Fitting a nanobody to a mixed surface on MraZ

This site on MraZ, a transcriptional regulator from Bacillota, mixes aromatic and methionine side chains with acidic and basic ones. A binder has to cover the nonpolar atoms while leaving the charged groups either paired or exposed to water.

The target sequence is: MLVGKYQNSIDAKGRMIVPAKFRDELGQKCIVSKAIDKCLEIHPMSEWERFMEKLSKLPTADPKARQLARHFYASAVEGEIDKQGRLTLPQELREYANIGKDLVTVGSYEKIEVWSKEEWDSSENTKEMDPSQLAESMMNYDF

The starting nanobody is: EVQLVESGGGLVQAGGSLRLSCVASGIGSSLEAMAWYRQPPGNERDWVATILKAYIIYADSVKGRFTVSRDNAKNTLYLQMNSLEPEDTATYYCWDILRDIWGQGTLVTVSS

In silico complex, binder last:
Amino acid sequence: MLVGKYQNSIDAKGRMIVPAKFRDELGQKCIVSKAIDKCLEIHPMSEWERFMEKLSKLPTADPKARQLARHFYASAVEGEIDKQGRLTLPQELREYANIGKDLVTVGSYEKIEVWSKEEWDSSENTKEMDPSQLAESMMNYDF
Amino acid sequence: EVQLVESGGGLVQAGGSLRLSCVASGIGSSLEAMAWYRQPPGNERDWVATILKAYIIYADSVKGRFTVSRDNAKNTLYLQMNSLEPEDTATYYCWDILRDIWGQGTLVTVSS
């Protein structure tokens, strides 16, 4: 169970320190991909397999479902957390998420989101719905 | 430019085995992100297996009976189907996920 928010940074080689509370849940290997938002996702391997299953079960007659699968699969790379707890974020993914130096790392139960500090702050300042409205809207979806 | 051609379908008795092939051709073809789907008569396409690089996942209904493999030299994706049941009767399709290209399908009929 991945929960909590942490602020950290990325080094010149594109490596981030994975918060200690997340390392046991992630294990040594994980999957890094684009998110729907302008951020990255880090999945434990078991959660990635479950996510792949969900994507595979979407109706393939719907081109939006196929495009969604392609978004995640085309960007997915295997990451390895080293002995110092560092994970390399590939340059293409850092560019997608507008990652410079400062990061916000957020546990969202099944996965970790990695935001640039700027993108995180912008996302928080432009909330369009309060939590109750968000919860109600999600009752109509099965992702 | 990229084309997928499935083959290996046919009529088989319950408990039997078949191996399906999906040959990818054309410049830029690759087997990096592929899937097998099947369409039973009168139904929608059902997921069978997804392949992303080294990771392969299977639908619960085929786990332990079906195995995916690749021969990159021949640019061919295989689906080995063992312990076939009448419920496995369907047209089987391979899908190149990144290019959004499907094959034409190969029919598998499993008789009781």

All structures and binding outcomes here are computed predictions, not measurements. Numbering runs sequentially along each chain rather than by an antibody scheme. Each round makes substitutions in the parent sequence, the best nanobody so far, and is compared with it.

Round 1 combines p.Leu52Ala and p.Leu98Phe, and the modelled interface deteriorates sharply. In the parent, Leu52 in CDR2 rests against target Trp48 and Tyr73, and Leu98 in CDR3 against target Tyr73 and Ala74. The variant cannot be placed reliably. Alanine may leave a gap, or phenylalanine may crowd its neighbours.

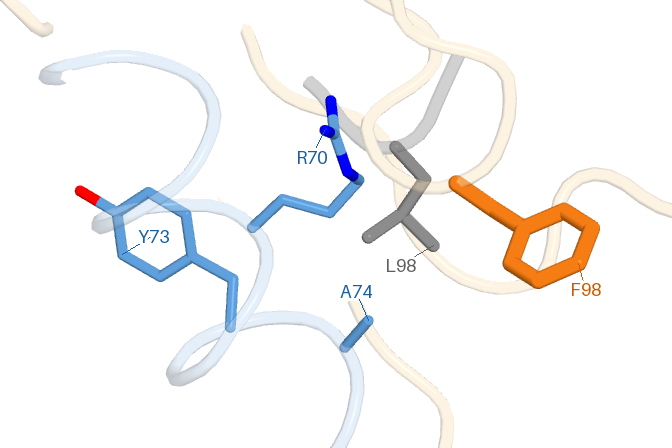
The p.Leu98Phe substitution, old side chain gray and new orange, with target Arg70, Tyr73 and Ala74 in blue. The close-ups each come from a single predicted structure, whose polar contacts are dashed; only those that persist from model to model count as bonds in the text.

Round 2, p.Ile97Thr, leaves the modelled interface essentially unchanged. Both side chains touch target Tyr73 from CDR3, suggesting that a smaller, more polar residue can supply this contact. The parent sequence stays.

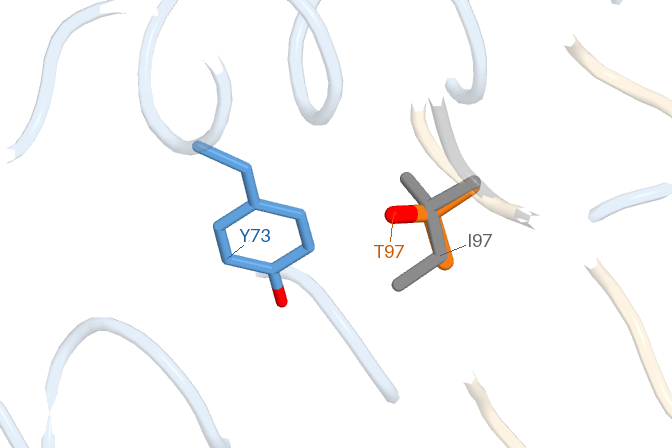
The p.Ile97Thr substitution beside target Tyr73.

With p.Leu52Tyr and p.Ile97Pro in round 3, the modelled interface again holds level. Binder Tyr52 keeps leucine's partners, reaches target Met52 and hydrogen-bonds to the backbone of target Ala76, while the proline still meets target Tyr73. The added contacts bring no evident gain, and neither substitution is kept.

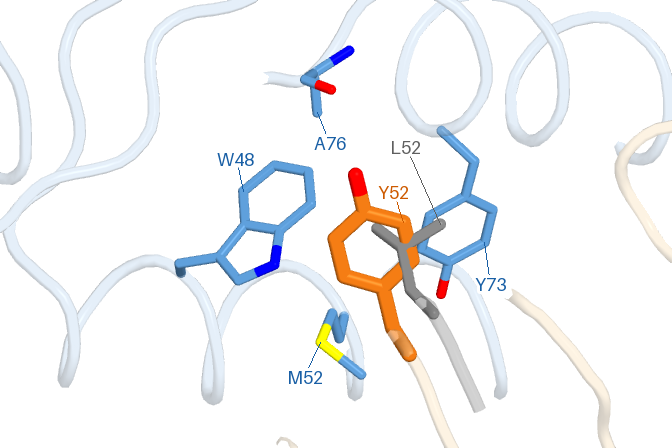
The p.Leu52Tyr substitution among target Trp48, Met52, Tyr73 and Ala76.

Round 4 tries p.Leu98Arg and p.Asp100Pro; the modelled interface deteriorates greatly. The parent's Asp100, in CDR3, forms a salt bridge with target Arg66. Proline cannot do so, and arginine puts charge where leucine made nonpolar contacts. Either could explain why no dependable pose emerges.

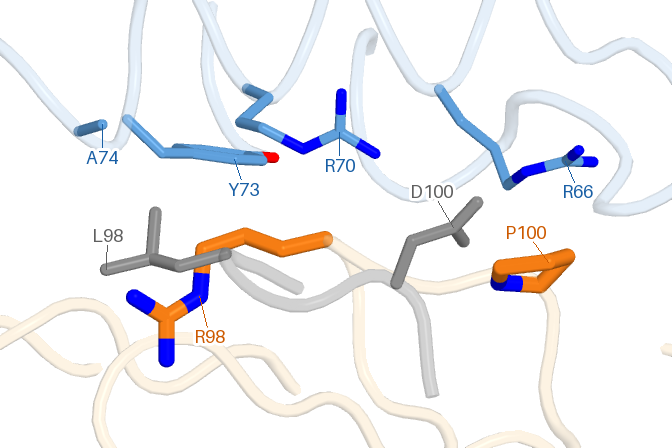
The p.Leu98Arg and p.Asp100Pro substitutions with target Arg66, Arg70, Tyr73 and Ala74.

Round 5 brings p.Ala54Ser and p.Tyr55Ser to CDR2, and the modelled interface improves. Binder Ala54 had no steady partner, whereas Ser54 hydrogen-bonds to target Glu78. Binder Tyr55 had bonded to that glutamate and lain against target Ile31 and Met45; Ser55 touches target Met52 instead. The loop may benefit from reaching the carboxylate with less bulk. Both serines join the parent sequence.

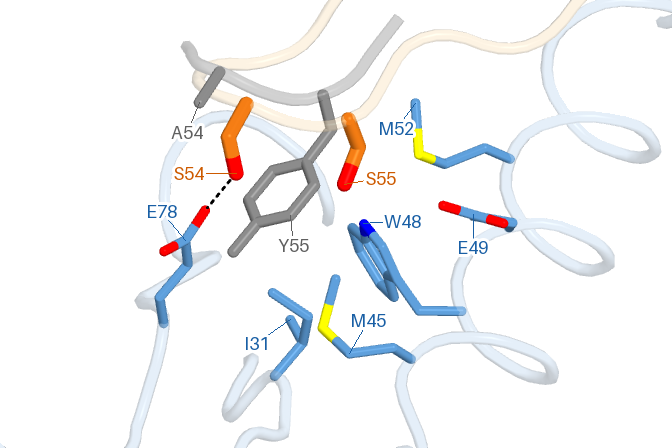
The p.Ala54Ser and p.Tyr55Ser substitutions with target Ile31, Met45, Met52 and Glu78.

After p.Ser54Lys and p.Ile57Tyr in round 6, the modelled interface deteriorates severely. Lysine replaces the hydroxyl bonded to target Glu78, and tyrosine enlarges a CDR2 side chain seated against target Glu49, Met52 and Glu53. Crowding is plausible, but there is no trustworthy structure to confirm it.

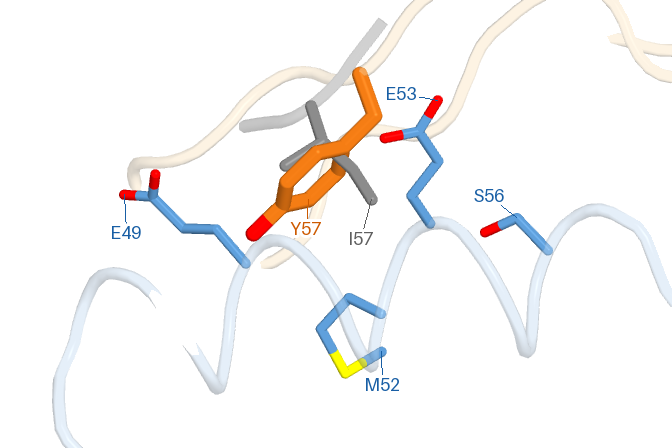
The p.Ile57Tyr substitution with target Glu49, Met52, Glu53 and Ser56.

Round 7 pairs p.Thr50Gln with p.Ser55Gly, and the modelled interface deteriorates steeply, leaving the pose uncertain. Binder Thr50, in CDR2, hydrogen-bonds to target Ser56, a spacing that glutamine may overshoot. Glycine removes the side chain near target Met52 and may loosen the loop.

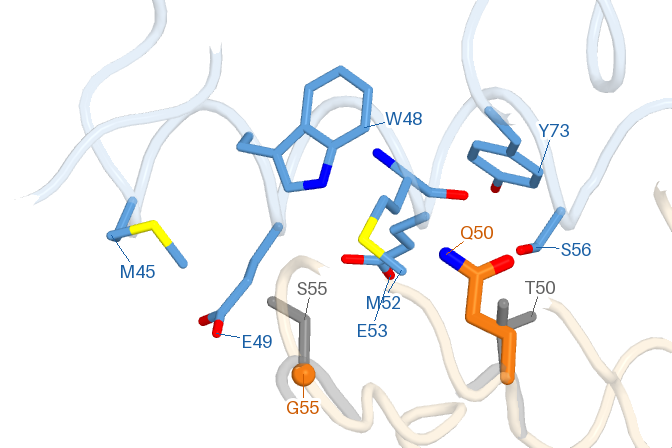
The p.Thr50Gln and p.Ser55Gly variant laid onto the parent's pose, with target Met52, Ser56 and Tyr73.

In round 8, p.Ile57Phe and p.Asp100Glu make the modelled interface deteriorate markedly. Glutamate keeps the charge that paired with target Arg66 but adds length, and phenylalanine adds bulk by target Met52. With no reliable placement, poor fit is only an inference.

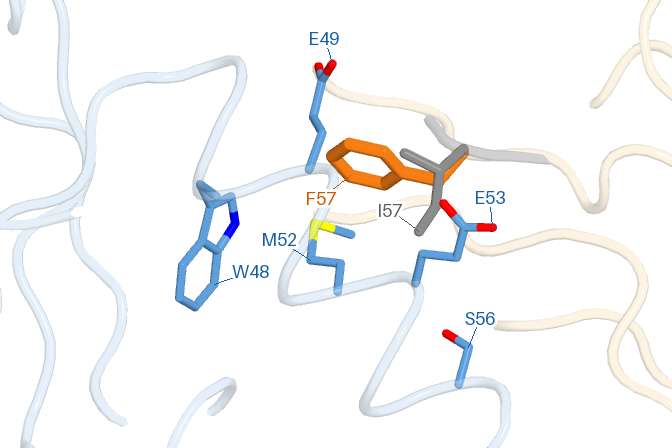
The p.Ile57Phe substitution laid onto the parent's pose, with target Glu49, Met52 and Glu53.

Round 9 introduces p.Leu98Tyr and p.Asp100Gln, and the modelled interface deteriorates heavily. Binder Tyr98 gains a backbone hydrogen bond to target Arg70 but loses leucine's contact with target Tyr73. Binder Gln100 offers target Arg66 a neutral hydrogen bond in place of the salt bridge. Either loss may matter.

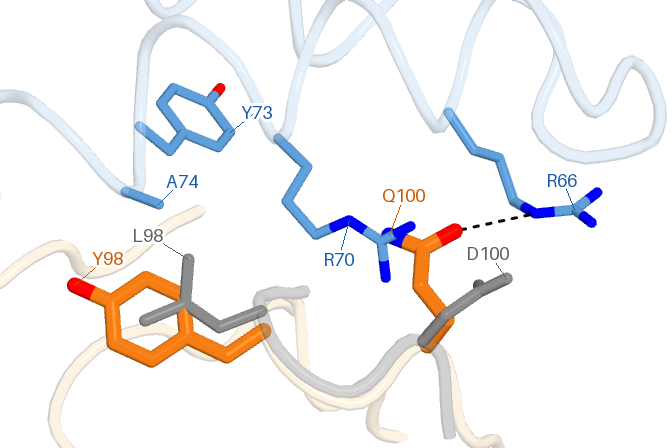
The p.Leu98Tyr and p.Asp100Gln substitutions with target Arg66, Arg70, Tyr73 and Ala74.

With p.Lys53Leu and p.Ile57Val in round 10, the modelled interface improves. In CDR2, Leu53 trades lysine's hydrogen bond to the target Ala76 backbone for packing against target Val77 and Glu78. The smaller Val57 keeps isoleucine's partners. Binder Ser54 adds a backbone bond to target Glu78, and target Glu53 now pairs with binder Lys63 instead of lying near the like charge of binder Asp60. The nanobody seems better seated, though neither substitution can be credited alone. Both are carried forward.

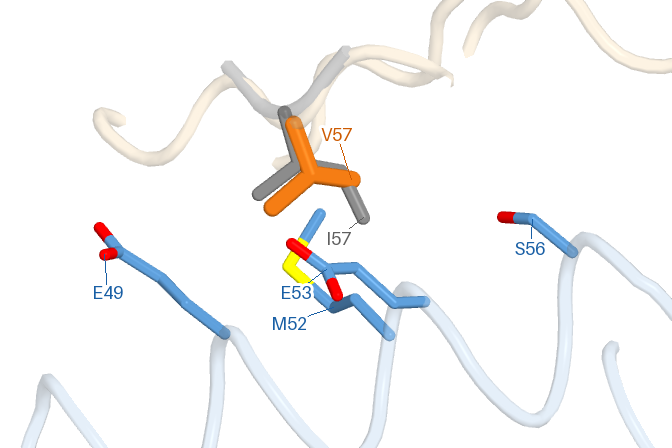
The p.Ile57Val substitution with target Glu49, Met52, Glu53 and Ser56.

Round 11 tests p.Ser54Leu and p.Tyr58Ile, and the modelled interface deteriorates. Leucine touches target Glu78 without serine's hydrogen bonds, and binder position 58, which only grazed target Glu53, now has no steady contact. The salt bridge from binder Lys63 also disappears, so lost polar pairing is a likely cost.

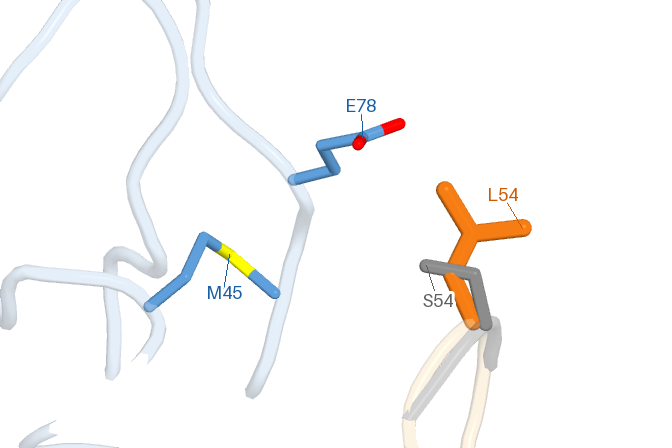
The p.Ser54Leu substitution with target Met45 and Glu78.

Under p.Thr50Ile and p.Leu53Arg in round 12, the modelled interface deteriorates drastically, and no convincing pose remains. Isoleucine lacks the hydroxyl that threonine offers target Ser56, while arginine brings charge near the nonpolar target Val77. Their effects cannot be separated.

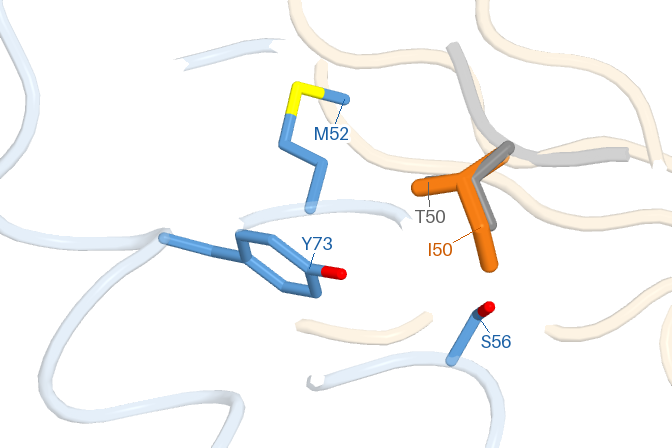
The p.Thr50Ile substitution with target Met52, Ser56 and Tyr73.

Round 13 applies p.Leu52His alone, and the modelled interface improves. Histidine preserves leucine's packing against target Trp48, Met52 and Tyr73, and adds hydrogen bonds to Trp48 and the Tyr73 backbone. Binder Ala33, in CDR1, also comes to touch that tyrosine. Since tyrosine at position 52 brought no net gain in round 3, albeit with a second substitution, ring size and bond geometry may matter more than polarity itself. His52 enters the parent sequence.

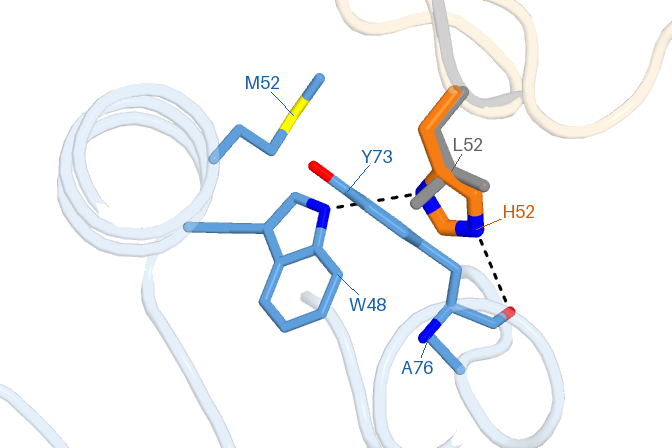
The p.Leu52His substitution among target Trp48, Met52, Tyr73 and Ala76.

Round 14, p.Ser54Arg with p.Asp100Ala, leaves the modelled interface about where it was. Arginine replaces serine's bonds to target Glu78 with a salt bridge, but approaches the positive target Lys29. Alanine gives up the bridge to target Arg66. Gains and losses may cancel, or the Arg66 bridge may contribute little. The parent is retained.

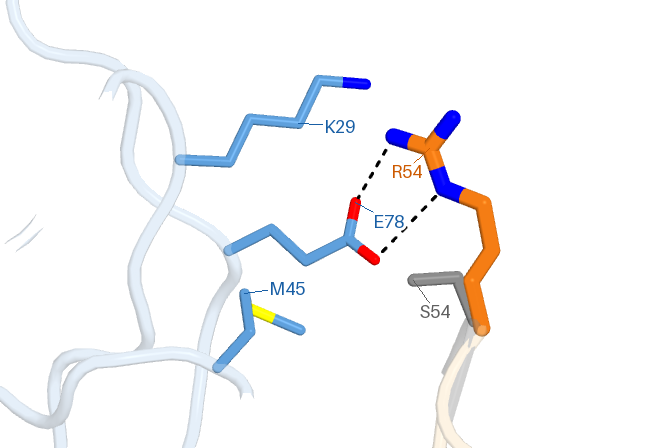
The p.Ser54Arg substitution with target Lys29, Met45 and Glu78.

In round 15, p.Leu53Phe makes no appreciable difference to the modelled interface. The ring extends leucine's packing to target Ile31 and Ala76, but binder Ser54 loses its bonds to target Glu78, and binder His52 its bond to the target Tyr73 backbone. Packing apparently just offsets the lost hydrogen bonds, and leucine stays.

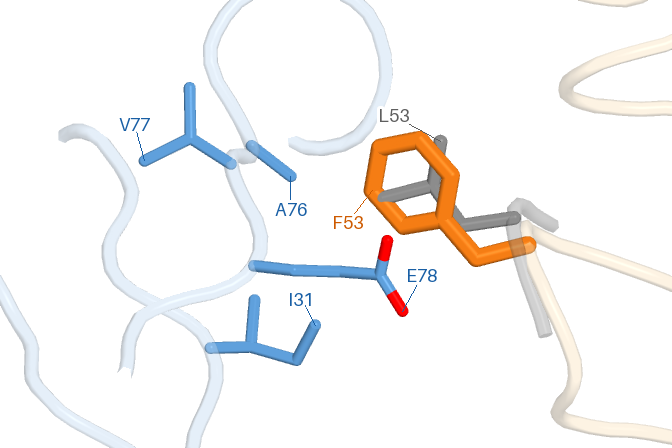
The p.Leu53Phe substitution with target Ile31, Ala76, Val77 and Glu78.

Round 16 combines p.Val57Phe and p.Leu98Asp, and the modelled interface deteriorates greatly. The nanobody shifts: its Phe57 meets target Trp48 instead of Glu49, Met52 and Glu53, and its Asp98 leaves target Tyr73, merely brushing Arg70 and Ala74. Framework contacts to target Ser56 and Lys57 are lost too. Excess bulk and misplaced charge could both contribute.

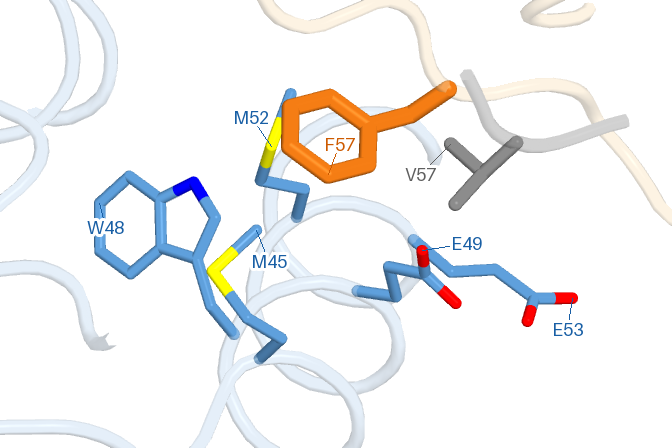
The p.Val57Phe substitution with target Trp48, Glu49, Met52 and Glu53.

The best design is that of round 13, carrying p.Leu52His, p.Lys53Leu, p.Ala54Ser, p.Tyr55Ser and p.Ile57Val. Its interface is confidently modelled and greatly improved over the start.

Its sequence is: EVQLVESGGGLVQAGGSLRLSCVASGIGSSLEAMAWYRQPPGNERDWVATIHLSSIVYADSVKGRFTVSRDNAKNTLYLQMNSLEPEDTATYYCWDILRDIWGQGTLVTVSS

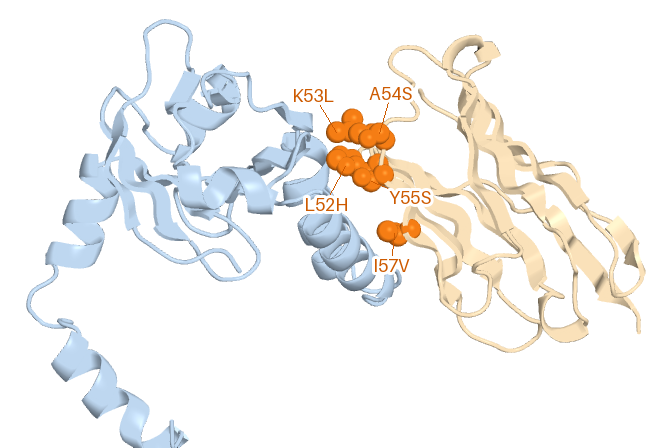
The whole final complex, with MraZ pale blue, the nanobody pale orange and the substituted side chains as orange spheres.

The predictions favor a CDR2 that combines compact packing with well-placed hydrogen bonds: His52 against target Trp48 and Tyr73, a nonpolar residue at 53 by target Val77, a polar partner at 54 for target Glu78, a small serine at 55, and a modest aliphatic residue at 57 over target Met52. They also favor keeping binder Thr50 by target Ser56, and binder Leu98 on target Tyr73 and Ala74. Binder Asp100 pairs with target Arg66, although one variant manages without it, and position 97 is tolerant. The nanobody's Tyr37, Trp47, Trp95 and Trp102 supply further contacts but remain untested.

The predictions disfavor aromatic rings at binder position 57 and the replacements tried for Thr50 and Leu98. Each came with a second substitution, so these cautions rest on recurring patterns rather than isolated effects.